The starting design is an antibody Fv that sits across a strand and the adjoining loop of its target, a peptidase C39-like domain-containing protein.

Target: MWHKFNPNPRGSSVGDCAVRAVAAATGQSWEQAYIGLAMMGYALGDMPSANRTWGAYLQKRGFKRRLVEADCSTCYTVEDFAREYPRGIYVLGCSGHVLAVVNGEWIDSWDSGAECPIYYWYKED

Starting design: VH: QVQLVQSGAEVKKPGASVKVSCKASGYTSTYYLIHWVRQAPGQGLEWMGRISYKRGNTKYAPRLQDRVTMTRDTSTSTVYMELSSLRSEDTAVYYCARGLIPTGNGMAVWGQGTTVTVSS VL: DVVMTQSPLSLPVTLGQPASISCKSSQSLLFDGFDDLLNWFQQRPGQSPRRLIYKGSERDSGVPDRFSGSGSGTDFTLKISRVEAEDVGVYYCMQSLQSPYTFGQGTRLEIK

Predicted structure:
Amino acid sequence: MWHKFNPNPRGSSVGDCAVRAVAAATGQSWEQAYIGLAMMGYALGDMPSANRTWGAYLQKRGFKRRLVEADCSTCYTVEDFAREYPRGIYVLGCSGHVLAVVNGEWIDSWDSGAECPIYYWYKED
Amino acid sequence: QVQLVQSGAEVKKPGASVKVSCKASGYTSTYYLIHWVRQAPGQGLEWMGRISYKRGNTKYAPRLQDRVTMTRDTSTSTVYMELSSLRSEDTAVYYCARGLIPTGNGMAVWGQGTTVTVSS
Amino acid sequence: DVVMTQSPLSLPVTLGQPASISCKSSQSLLFDGFDDLLNWFQQRPGQSPRRLIYKGSERDSGVPDRFSGSGSGTDFTLKISRVEAEDVGVYYCMQSLQSPYTFGQGTRLEIK
């Protein structure tokens, strides 16, 4: 089930999907997630929104990475994932988008249930 | 435990077609890919293609795409591979192999193999 | 197509000794900066292939810990720390980064 979520303190609709996903997955505020990703990006020499940047940030916070064995032609969706993983905290990487799935609900500023993940980060426990 | 059980050996003449089945058992998820891999006598492995069991979408090796068709029957949990216009060089053992989509487990479980012999 | 090249093609080994098999790809197998999409398979005589290693170094469930995978990018190695009689067979590397998936030529491991 989609849970609408926009933690941006100004309510803005901007390209902050990585900040939003990290905030949802870690329980951080938008501001804390933004600064964390900015510092990681600075250290890596990449944009805060780069996959390697927010991925490395999650990795430092105890997340592990798993692949989805699919390409866009296979059509395994965020909704399919949420149905198969009704418990736990995940951050799903899609082509051009990132979102959190928490306890079987995808948490995003728009209904991204039809998006196709190609990998995800998860936390054991 | 998940098992893949394939149909029995086939002997065919050149120009014919063969249809090999691969039945999955011991399953709770429908979100998996079935790959087909063949091995000519004394040779290495050749990937032929794959099918998404749930969606039916396929991707074929370019070398074979004009002759191979993969289908599935969701009522019987069975996937089929059909190879047409058979030649003697198509003589091989044909394997199906499964990967779970959400765990990146490509070809983790293999069928027992199906020997297809093409001779005049 | 991504070309996978194994060496050696034939590997006679004394029981209890280590064995090492090299696999090189014609292009990097690193996906998204994190995972190398390189797999190792074992095929015992008369049997179906069995996956040993995925993602370059991750051992499958039930695979003995004497098997290990290493390397990244284009150069990968499968190691067996102490060869046992049951390890006889042909070993294949395979890339799963892009279609068509392609295998190395195989390395035949034999006890001398």

Every structure here, and every gain or loss in binding, is a computational estimate rather than a measurement. Numbering is sequential along each chain. Binder residues carry VH or VL, and unprefixed residues belong to the target.

CDR-H3 lies in the middle, where VH Ile101 and VH Gly104 pair backbone to backbone with Glu69 and Leu67. On one side, VH Tyr31 rests against Tyr76 and the helix bearing Asp80, Arg83 and Glu84, while CDR-H2 forms salt bridges to Asp71 and Asp80. On the other, VL Asp32 and VL Asp35 pair with Arg65, and VL Phe34 lies against Trp121.

## Trial 1: VL 34

Assuming the binder acquires VL Phe34Trp, the complex is predicted to be more stable. The phenylalanine touches Arg52, Gly55, Arg65 and Trp121, and the tryptophan exchanges Arg52 for Gln59. The larger indole probably covers this patch between helix and strands better, although VL Lys55 loses its hydrogen bond to the Arg65 backbone. This variant becomes the reference, the best design so far, on which further mutations are made.

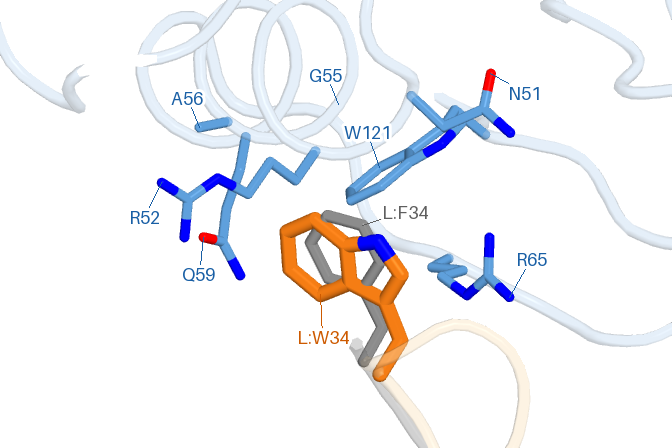
VL Phe34Trp near Gly55, Gln59, Arg65 and Trp121, with the old side chain gray, the new one orange and target residues blue. Dashes in these pictures mark polar contacts in a single prediction; the text follows the consensus of the predictions, so the two can differ.

## Trial 2: VH 104

Relative to the reference, VH Gly104Ser seems to disfavor complex formation in the model. The backbone pairing with Leu67 survives, and the serine adds packing and a further hydrogen bond to that residue. These contacts do not explain the loss, and the glycine stays.

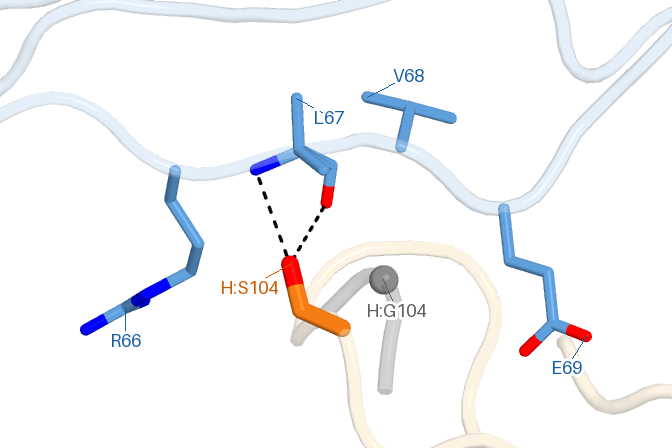
VH Gly104Ser beside Arg66, Leu67 and Glu69.

## Trial 3: CDR-H1, H3 and L1

The VH Ser29Lys + VH Pro102Leu + VH Thr103Tyr + VL Phe31Val variant is predicted to bind far more weakly than the reference. In CDR-H3, the leucine extends to Val68, Phe81 and Glu84, and the tyrosine lies against Arg66. On the flanks, however, VH Lys29 gives up the hydrogen bond to Glu84, and VL Val31 no longer reaches Leu67. Those losses may outweigh the added central packing, and the set is dropped.

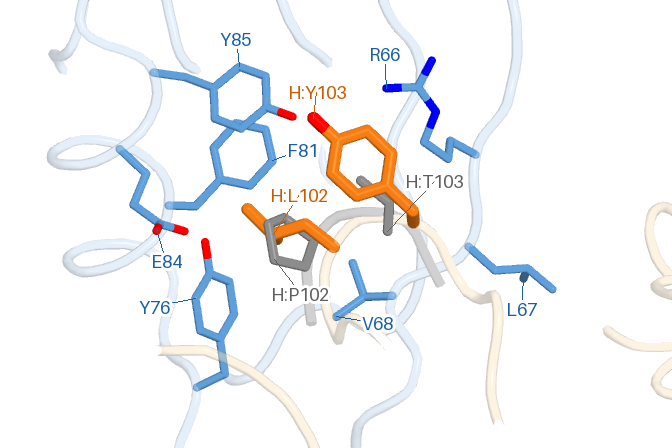
VH Pro102Leu + VH Thr103Tyr among Arg66, Val68, Tyr76, Phe81 and Tyr85.

## Trial 4: CDR-H1, H3 and L3

As a result of VH Leu33Tyr + VH Pro102Ser + VH Thr103Gln + VL Tyr101Arg, predicted affinity is gained. VH Tyr33 keeps the leucine's packing and adds hydrogen bonds to Thr74 and the Glu69 backbone. VH Ser102 holds the proline's place against Tyr76 and Tyr85 while bonding to Glu84 and Tyr85, and VH Gln103 settles on Arg66, which the threonine only grazes.

VL Arg101 turns a marginal contact with Glu69 into a salt bridge, although VH His35 loses its bond to that glutamate. Better pairing of polar groups plausibly accounts for the gain, but no mutation can be singled out. All four enter the reference.

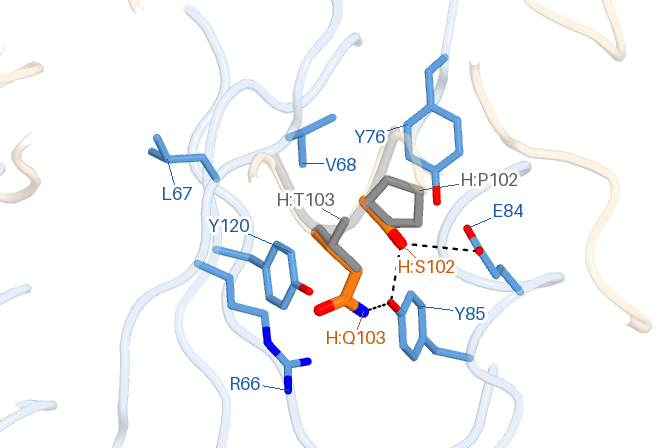
VH Pro102Ser + VH Thr103Gln with Arg66, Tyr76, Glu84, Tyr85 and Tyr120.

## Trial 5: CDR-H1, H3 and L1

If the binder takes on VH Tyr31Thr + VH Leu100Asn + VH Gly104Ser + VL Asp32Arg, the complex is expected to be less stable. VH Thr31 bonds to Glu84 but loses the tyrosine's bonds to Asp80 and Arg83, and VH Ser104 here loses the backbone pairing with Leu67. VL Arg32 lies against Ile118, its reversed charge ending the salt bridge to Arg65. VH 100 hardly contacts the target in either form. Any of these losses could matter, and the reference stands.

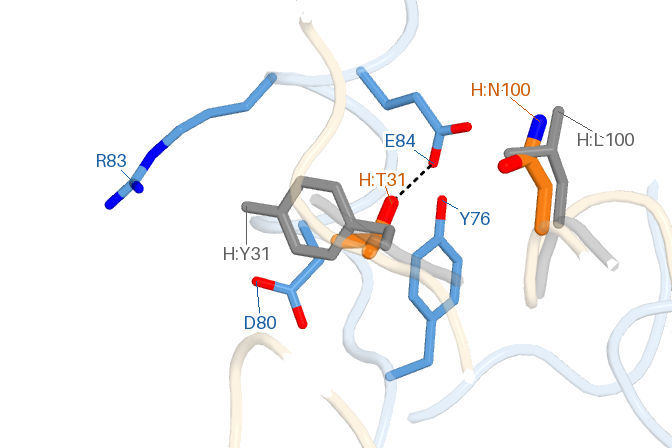
VH Tyr31Thr + VH Leu100Asn near Tyr76, Asp80, Arg83 and Glu84.

## Trial 6: VH 57 and 101

Compared with the reference, VH Asn57Ser + VH Ile101Asn is predicted to disfavor complex formation. The shorter serine lets go of Ser73 and Thr74, including a hydrogen bond to the Ser73 backbone. VH Asn101 keeps the isoleucine's contacts with Glu69 and Tyr76, though an amide may be a poorer partner for the aromatic ring. Neither mutation is kept.

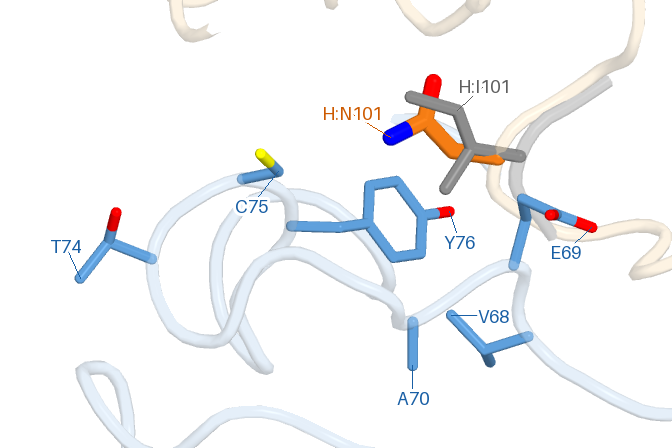
VH Ile101Asn beside Glu69, Thr74 and Tyr76.

## Trial 7: VH 33, VH 103 and VL 34

The VH Tyr33Leu + VH Gln103Thr + VL Trp34Phe variant, set against the reference, is modelled as a much weaker binder. Each mutation restores a starting residue. VH Leu33 has no hydroxyl to bond with Thr74 or the Glu69 backbone, and VL Phe34 loses touch with Gly55. VH Thr103 still lies against Arg66, so the other two look the likelier causes. The reference is unchanged.

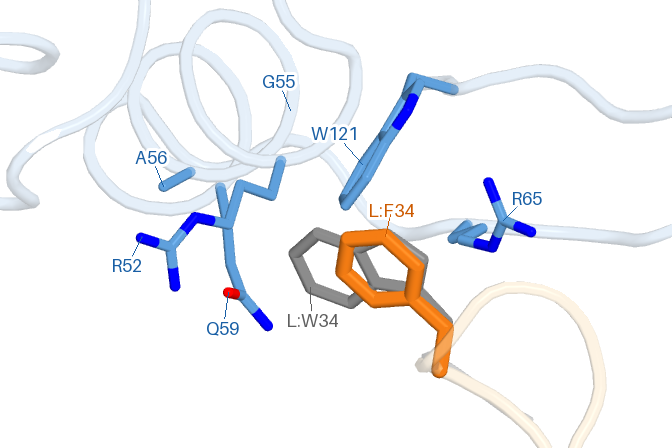
VL Trp34Phe near Gly55, Arg65 and Trp121.

## Trial 8: VH 33, 52 and 106

With VH Tyr33Phe + VH Ser52Thr + VH Gly106Glu, computed affinity is lost. VH Phe33 still rests on Glu69 but lacks the tyrosine's hydrogen bonds, while VH 52 stays at the fringe of Thr74. VH Glu106 puts a carboxylate close to Glu69, where glycine has no side chain. Repulsion and the missing hydroxyl are both plausible costs, and the set is discarded.

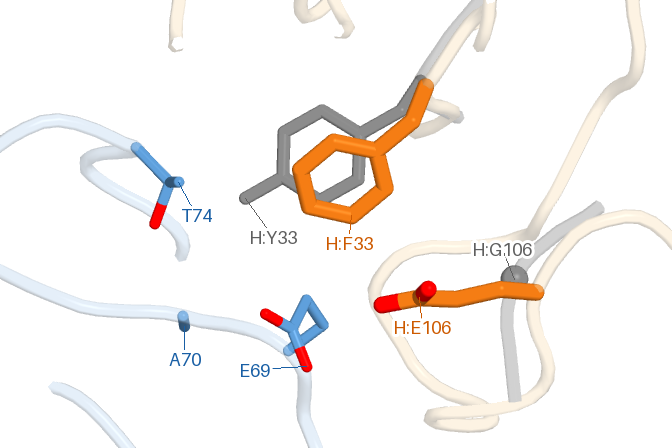
VH Tyr33Phe + VH Gly106Glu around Glu69, Ala70 and Thr74.

## Trial 9: CDR-H2, H3 and L1

Assuming the binder acquires VH Arg50Tyr + VH Ser52Trp + VH Leu100Ile + VL Trp34Tyr, the modelled complex is less stable. The CDR-H2 aromatics turn glancing contacts into packing, VH Tyr50 against Asp71 and VH Trp52 against Thr74, Cys75 and Tyr76, while VH Ile100 remains peripheral. But VH Tyr33 loses its bond to Thr74, and VL Tyr34 keeps Arg65 while giving up Gly55 and Trp121. The added bulk apparently fails to compensate, so the reference stays.

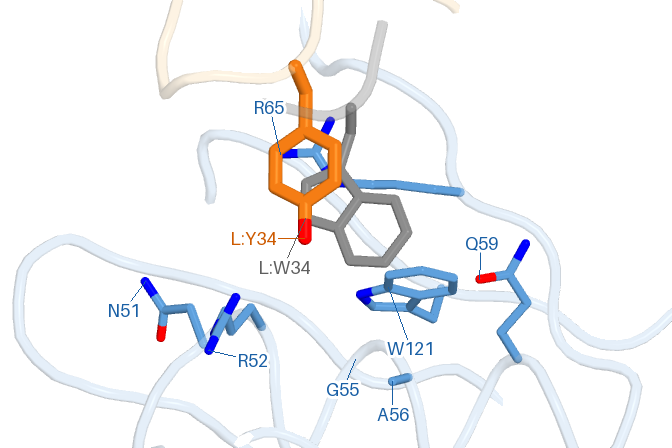
VL Trp34Tyr with Gly55, Gln59, Arg65 and Trp121.

## Trial 10: VH 31

Relative to the reference, VH Tyr31Ser is computed to disfavor complex formation. The serine still touches Tyr76 but loses the packing against Asp80 and Glu84 and the hydrogen bonds to Asp80 and Arg83. Even a new salt bridge from VH Lys54 to Asp80 does not make up the difference. This single mutation suggests that the tyrosine's reach across the helix matters, and the tyrosine is retained.

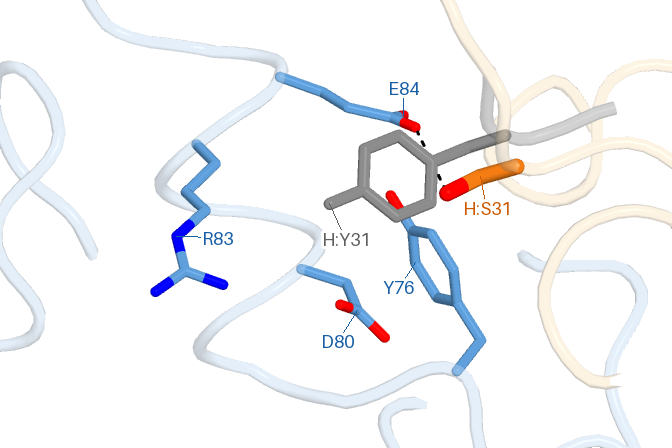
VH Tyr31Ser facing Tyr76, Asp80, Arg83 and Glu84.

## Trial 11: CDR-H1, H3 and L1

The VH Tyr33Leu + VH Ser102Pro + VH Gln103Thr + VL Trp34Phe variant is a weaker predicted binder than the reference. The side-chain hydrogen bonds of VH 33 and VH 102 disappear, VH Thr103 only brushes Arg66, and VL Phe34 resumes its starting contacts. The penalty is smaller than in trial 7, which differs only in keeping VH Ser102, so serine need not beat proline in every setting. These reversions are set aside.

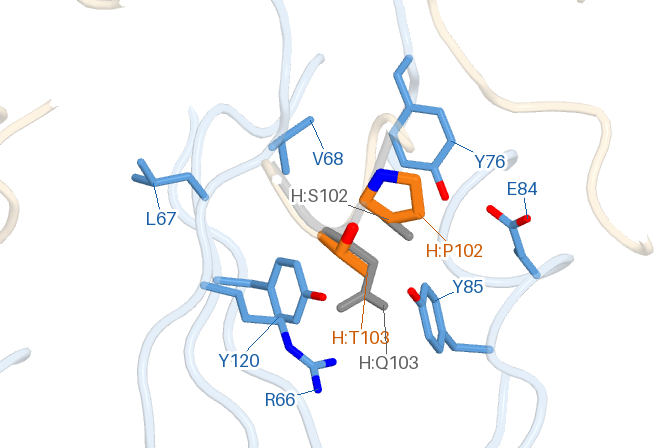
VH Ser102Pro + VH Gln103Thr among Arg66, Tyr76, Glu84, Tyr85 and Tyr120.

## Trial 12: VH 31, VL 34 and VL 58

As a result of VH Tyr31Phe + VL Trp34Phe + VL Glu58Asp, predicted affinity falls. VH Phe31 preserves the ring packing but cannot hydrogen-bond to Asp80 and Arg83. VL Phe34 trades Gly55 for Arg52, and VL 58 has no lasting contact in either form. The lost hydroxyl and the smaller ring are both suspects, and nothing is carried forward.

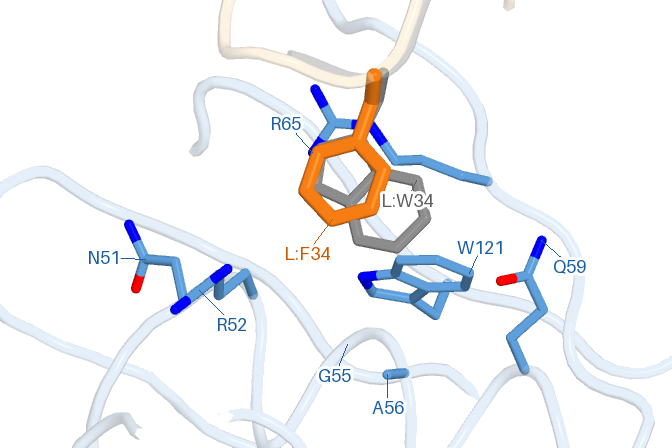
VL Trp34Phe beside Arg52, Gly55, Arg65 and Trp121.

## Trial 13: VH 52 and 101

If the binder takes on VH Ser52Leu + VH Ile101Tyr, the complex is predicted to be far less stable. The leucine reaches Asp71, and the tyrosine keeps the isoleucine's contacts with Glu69 and Tyr76. The damage appears next door, where VH Tyr33 comes away from Thr74 and VH Asn57 loses its bond to the Ser73 backbone. The larger side chains may crowd their neighbors off this target loop, and both are rejected.

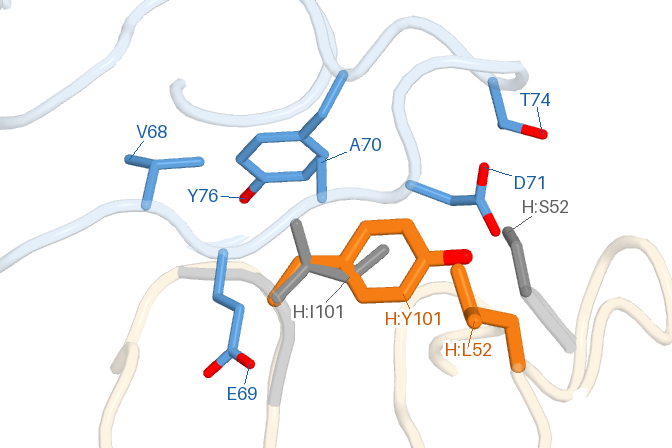
VH Ser52Leu + VH Ile101Tyr near Glu69, Asp71, Thr74 and Tyr76.

## Trial 14: VH 52, 104 and 105

Against the reference, VH Ser52Asn + VH Gly104Lys + VH Asn105Asp seems to favor complex formation in the model. VH Lys104 keeps the backbone pairing with Leu67 and lays its side chain along Leu67 and Glu69. VH Asp105 forms a salt bridge to Arg66, whereas the asparagine only skims Glu69, and VH 52 remains marginal to Thr74.

The new charges suit a stretch that is basic at Arg66 and acidic at Glu69. That may outweigh the loss of the VH Lys59 salt bridge to Asp71 and the VH Asn57 bond to Ser73. All three mutations join the reference.

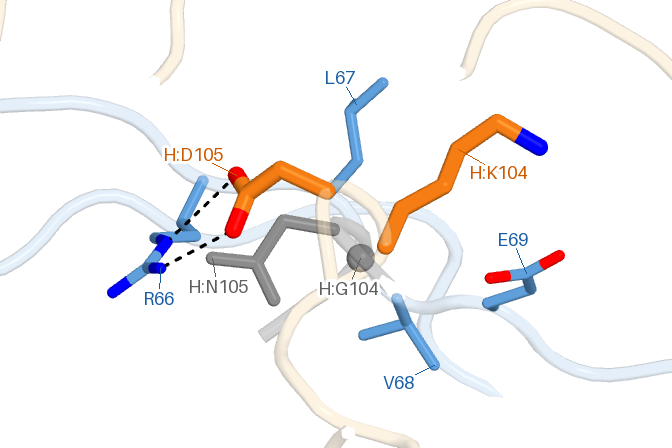
VH Gly104Lys + VH Asn105Asp along Arg66, Leu67, Val68 and Glu69.

## Trial 15: VL 37 and 96

The VL Leu37Asn + VL Ser96Thr variant, set against the reference, is predicted to be a stronger binder. VL Asn37 largely withdraws from Leu67, and VL 96 makes no stable target contact before or after, so the direct contacts do not explain the gain. VL Phe31 now reaches Ile118, which may reflect a resettling of CDR-L1. The pair is carried forward.

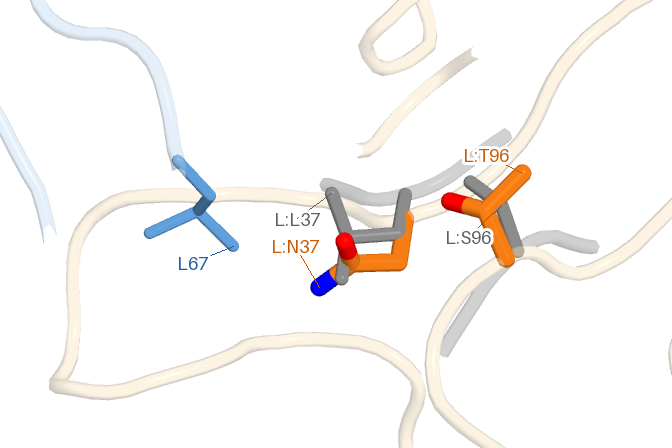
VL Leu37Asn + VL Ser96Thr shown with Leu67.

## Trial 16: VH 104

With VH Lys104Asn, computed affinity is lost. The asparagine keeps the backbone pairing and still touches Leu67 and Glu69, but Arg66 loses both its hydrogen bond from VH Gln103 and its salt bridge with VH Asp105. Serine also fares poorly here in trial 2, so simply adding a side chain seems insufficient. Lysine may offer a useful charge near Glu69 while helping to position its neighbors, and it stays.

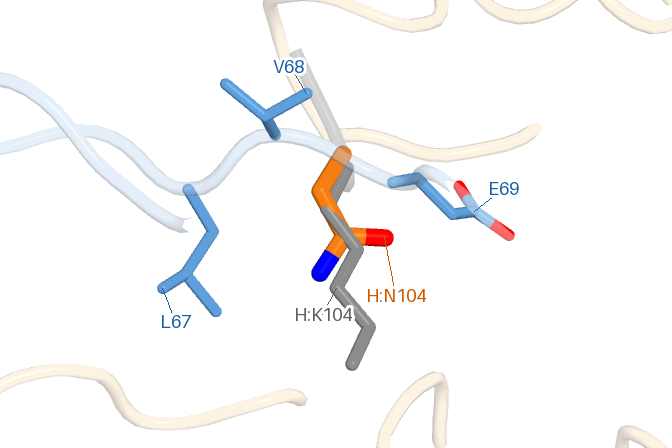
VH Lys104Asn beside Leu67, Val68 and Glu69.

## Trial 17: VH 105, VL 37 and VL 101

Assuming the binder acquires VH Asp105Gln + VL Asn37Tyr + VL Arg101His, the complex is expected to be much less stable. VH Gln105 gives up the salt bridge to Arg66, and VL His101 reduces the one with Glu69 to a hydrogen bond. VL Tyr37 packs against Leu67 and bonds to its backbone, but VL Asp35 leaves Leu67 and VL Phe31 leaves Ile118. The lost charge pairs are a likely cost, perhaps compounded by crowding in CDR-L1, and the reference stands.

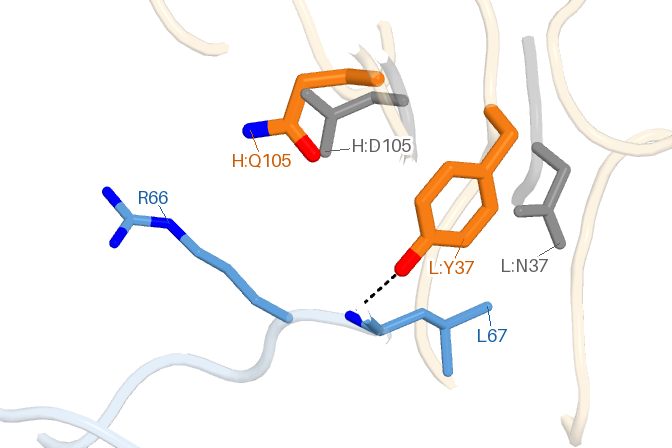
VH Asp105Gln + VL Asn37Tyr near Arg66 and Leu67.

## The final design and what the target wants

The best design is that of trial 15, which is predicted to bind far better than the start. It carries VH Leu33Tyr + VH Ser52Asn + VH Pro102Ser + VH Thr103Gln + VH Gly104Lys + VH Asn105Asp, together with VL Phe34Trp + VL Leu37Asn + VL Ser96Thr + VL Tyr101Arg.

Final design: VH: QVQLVQSGAEVKKPGASVKVSCKASGYTSTYYYIHWVRQAPGQGLEWMGRINYKRGNTKYAPRLQDRVTMTRDTSTSTVYMELSSLRSEDTAVYYCARGLISQKDGMAVWGQGTTVTVSS VL: DVVMTQSPLSLPVTLGQPASISCKSSQSLLFDGWDDNLNWFQQRPGQSPRRLIYKGSERDSGVPDRFSGSGSGTDFTLKISRVEAEDVGVYYCMQTLQSPRTFGQGTRLEIK

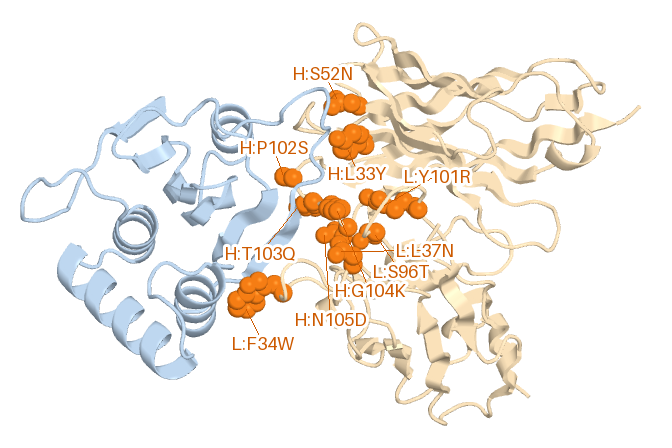
The final complex, with the target pale blue, the binder pale orange and side chains that differ from the start as orange spheres.

The predictions favor a CDR-H3 that pairs its backbone with Leu67 and Glu69, surrounded by complementary charges. Aspartates at VL 32 and VL 35 meet Arg65, VH Asp105 meets Arg66, and VL Arg101, VH Arg50 and VH Lys104 gather around Glu69. Isoleucine at VH 101 and a compact residue at VH 102 cover Tyr76 and Tyr85.

On the flanks they favor particular aromatics: tryptophan at VL 34 over Gly55, Arg65 and Trp121, and tyrosines at VH 31 and VH 33, whose hydroxyls can reach the Asp80 helix and the Glu69 backbone. Single mutations support VL Trp34, VH Tyr31 and VH Lys104, while the other preferences rest on contacts and grouped changes.

The predictions discourage serine or asparagine at VH 104 and, with the uncertainty of grouped changes, an acid beside Glu69, a base in place of VL Asp32, and added bulk at VH 52 and VH 101. Extra packing tends not to pay when it comes at the expense of existing hydrogen bonds and salt bridges.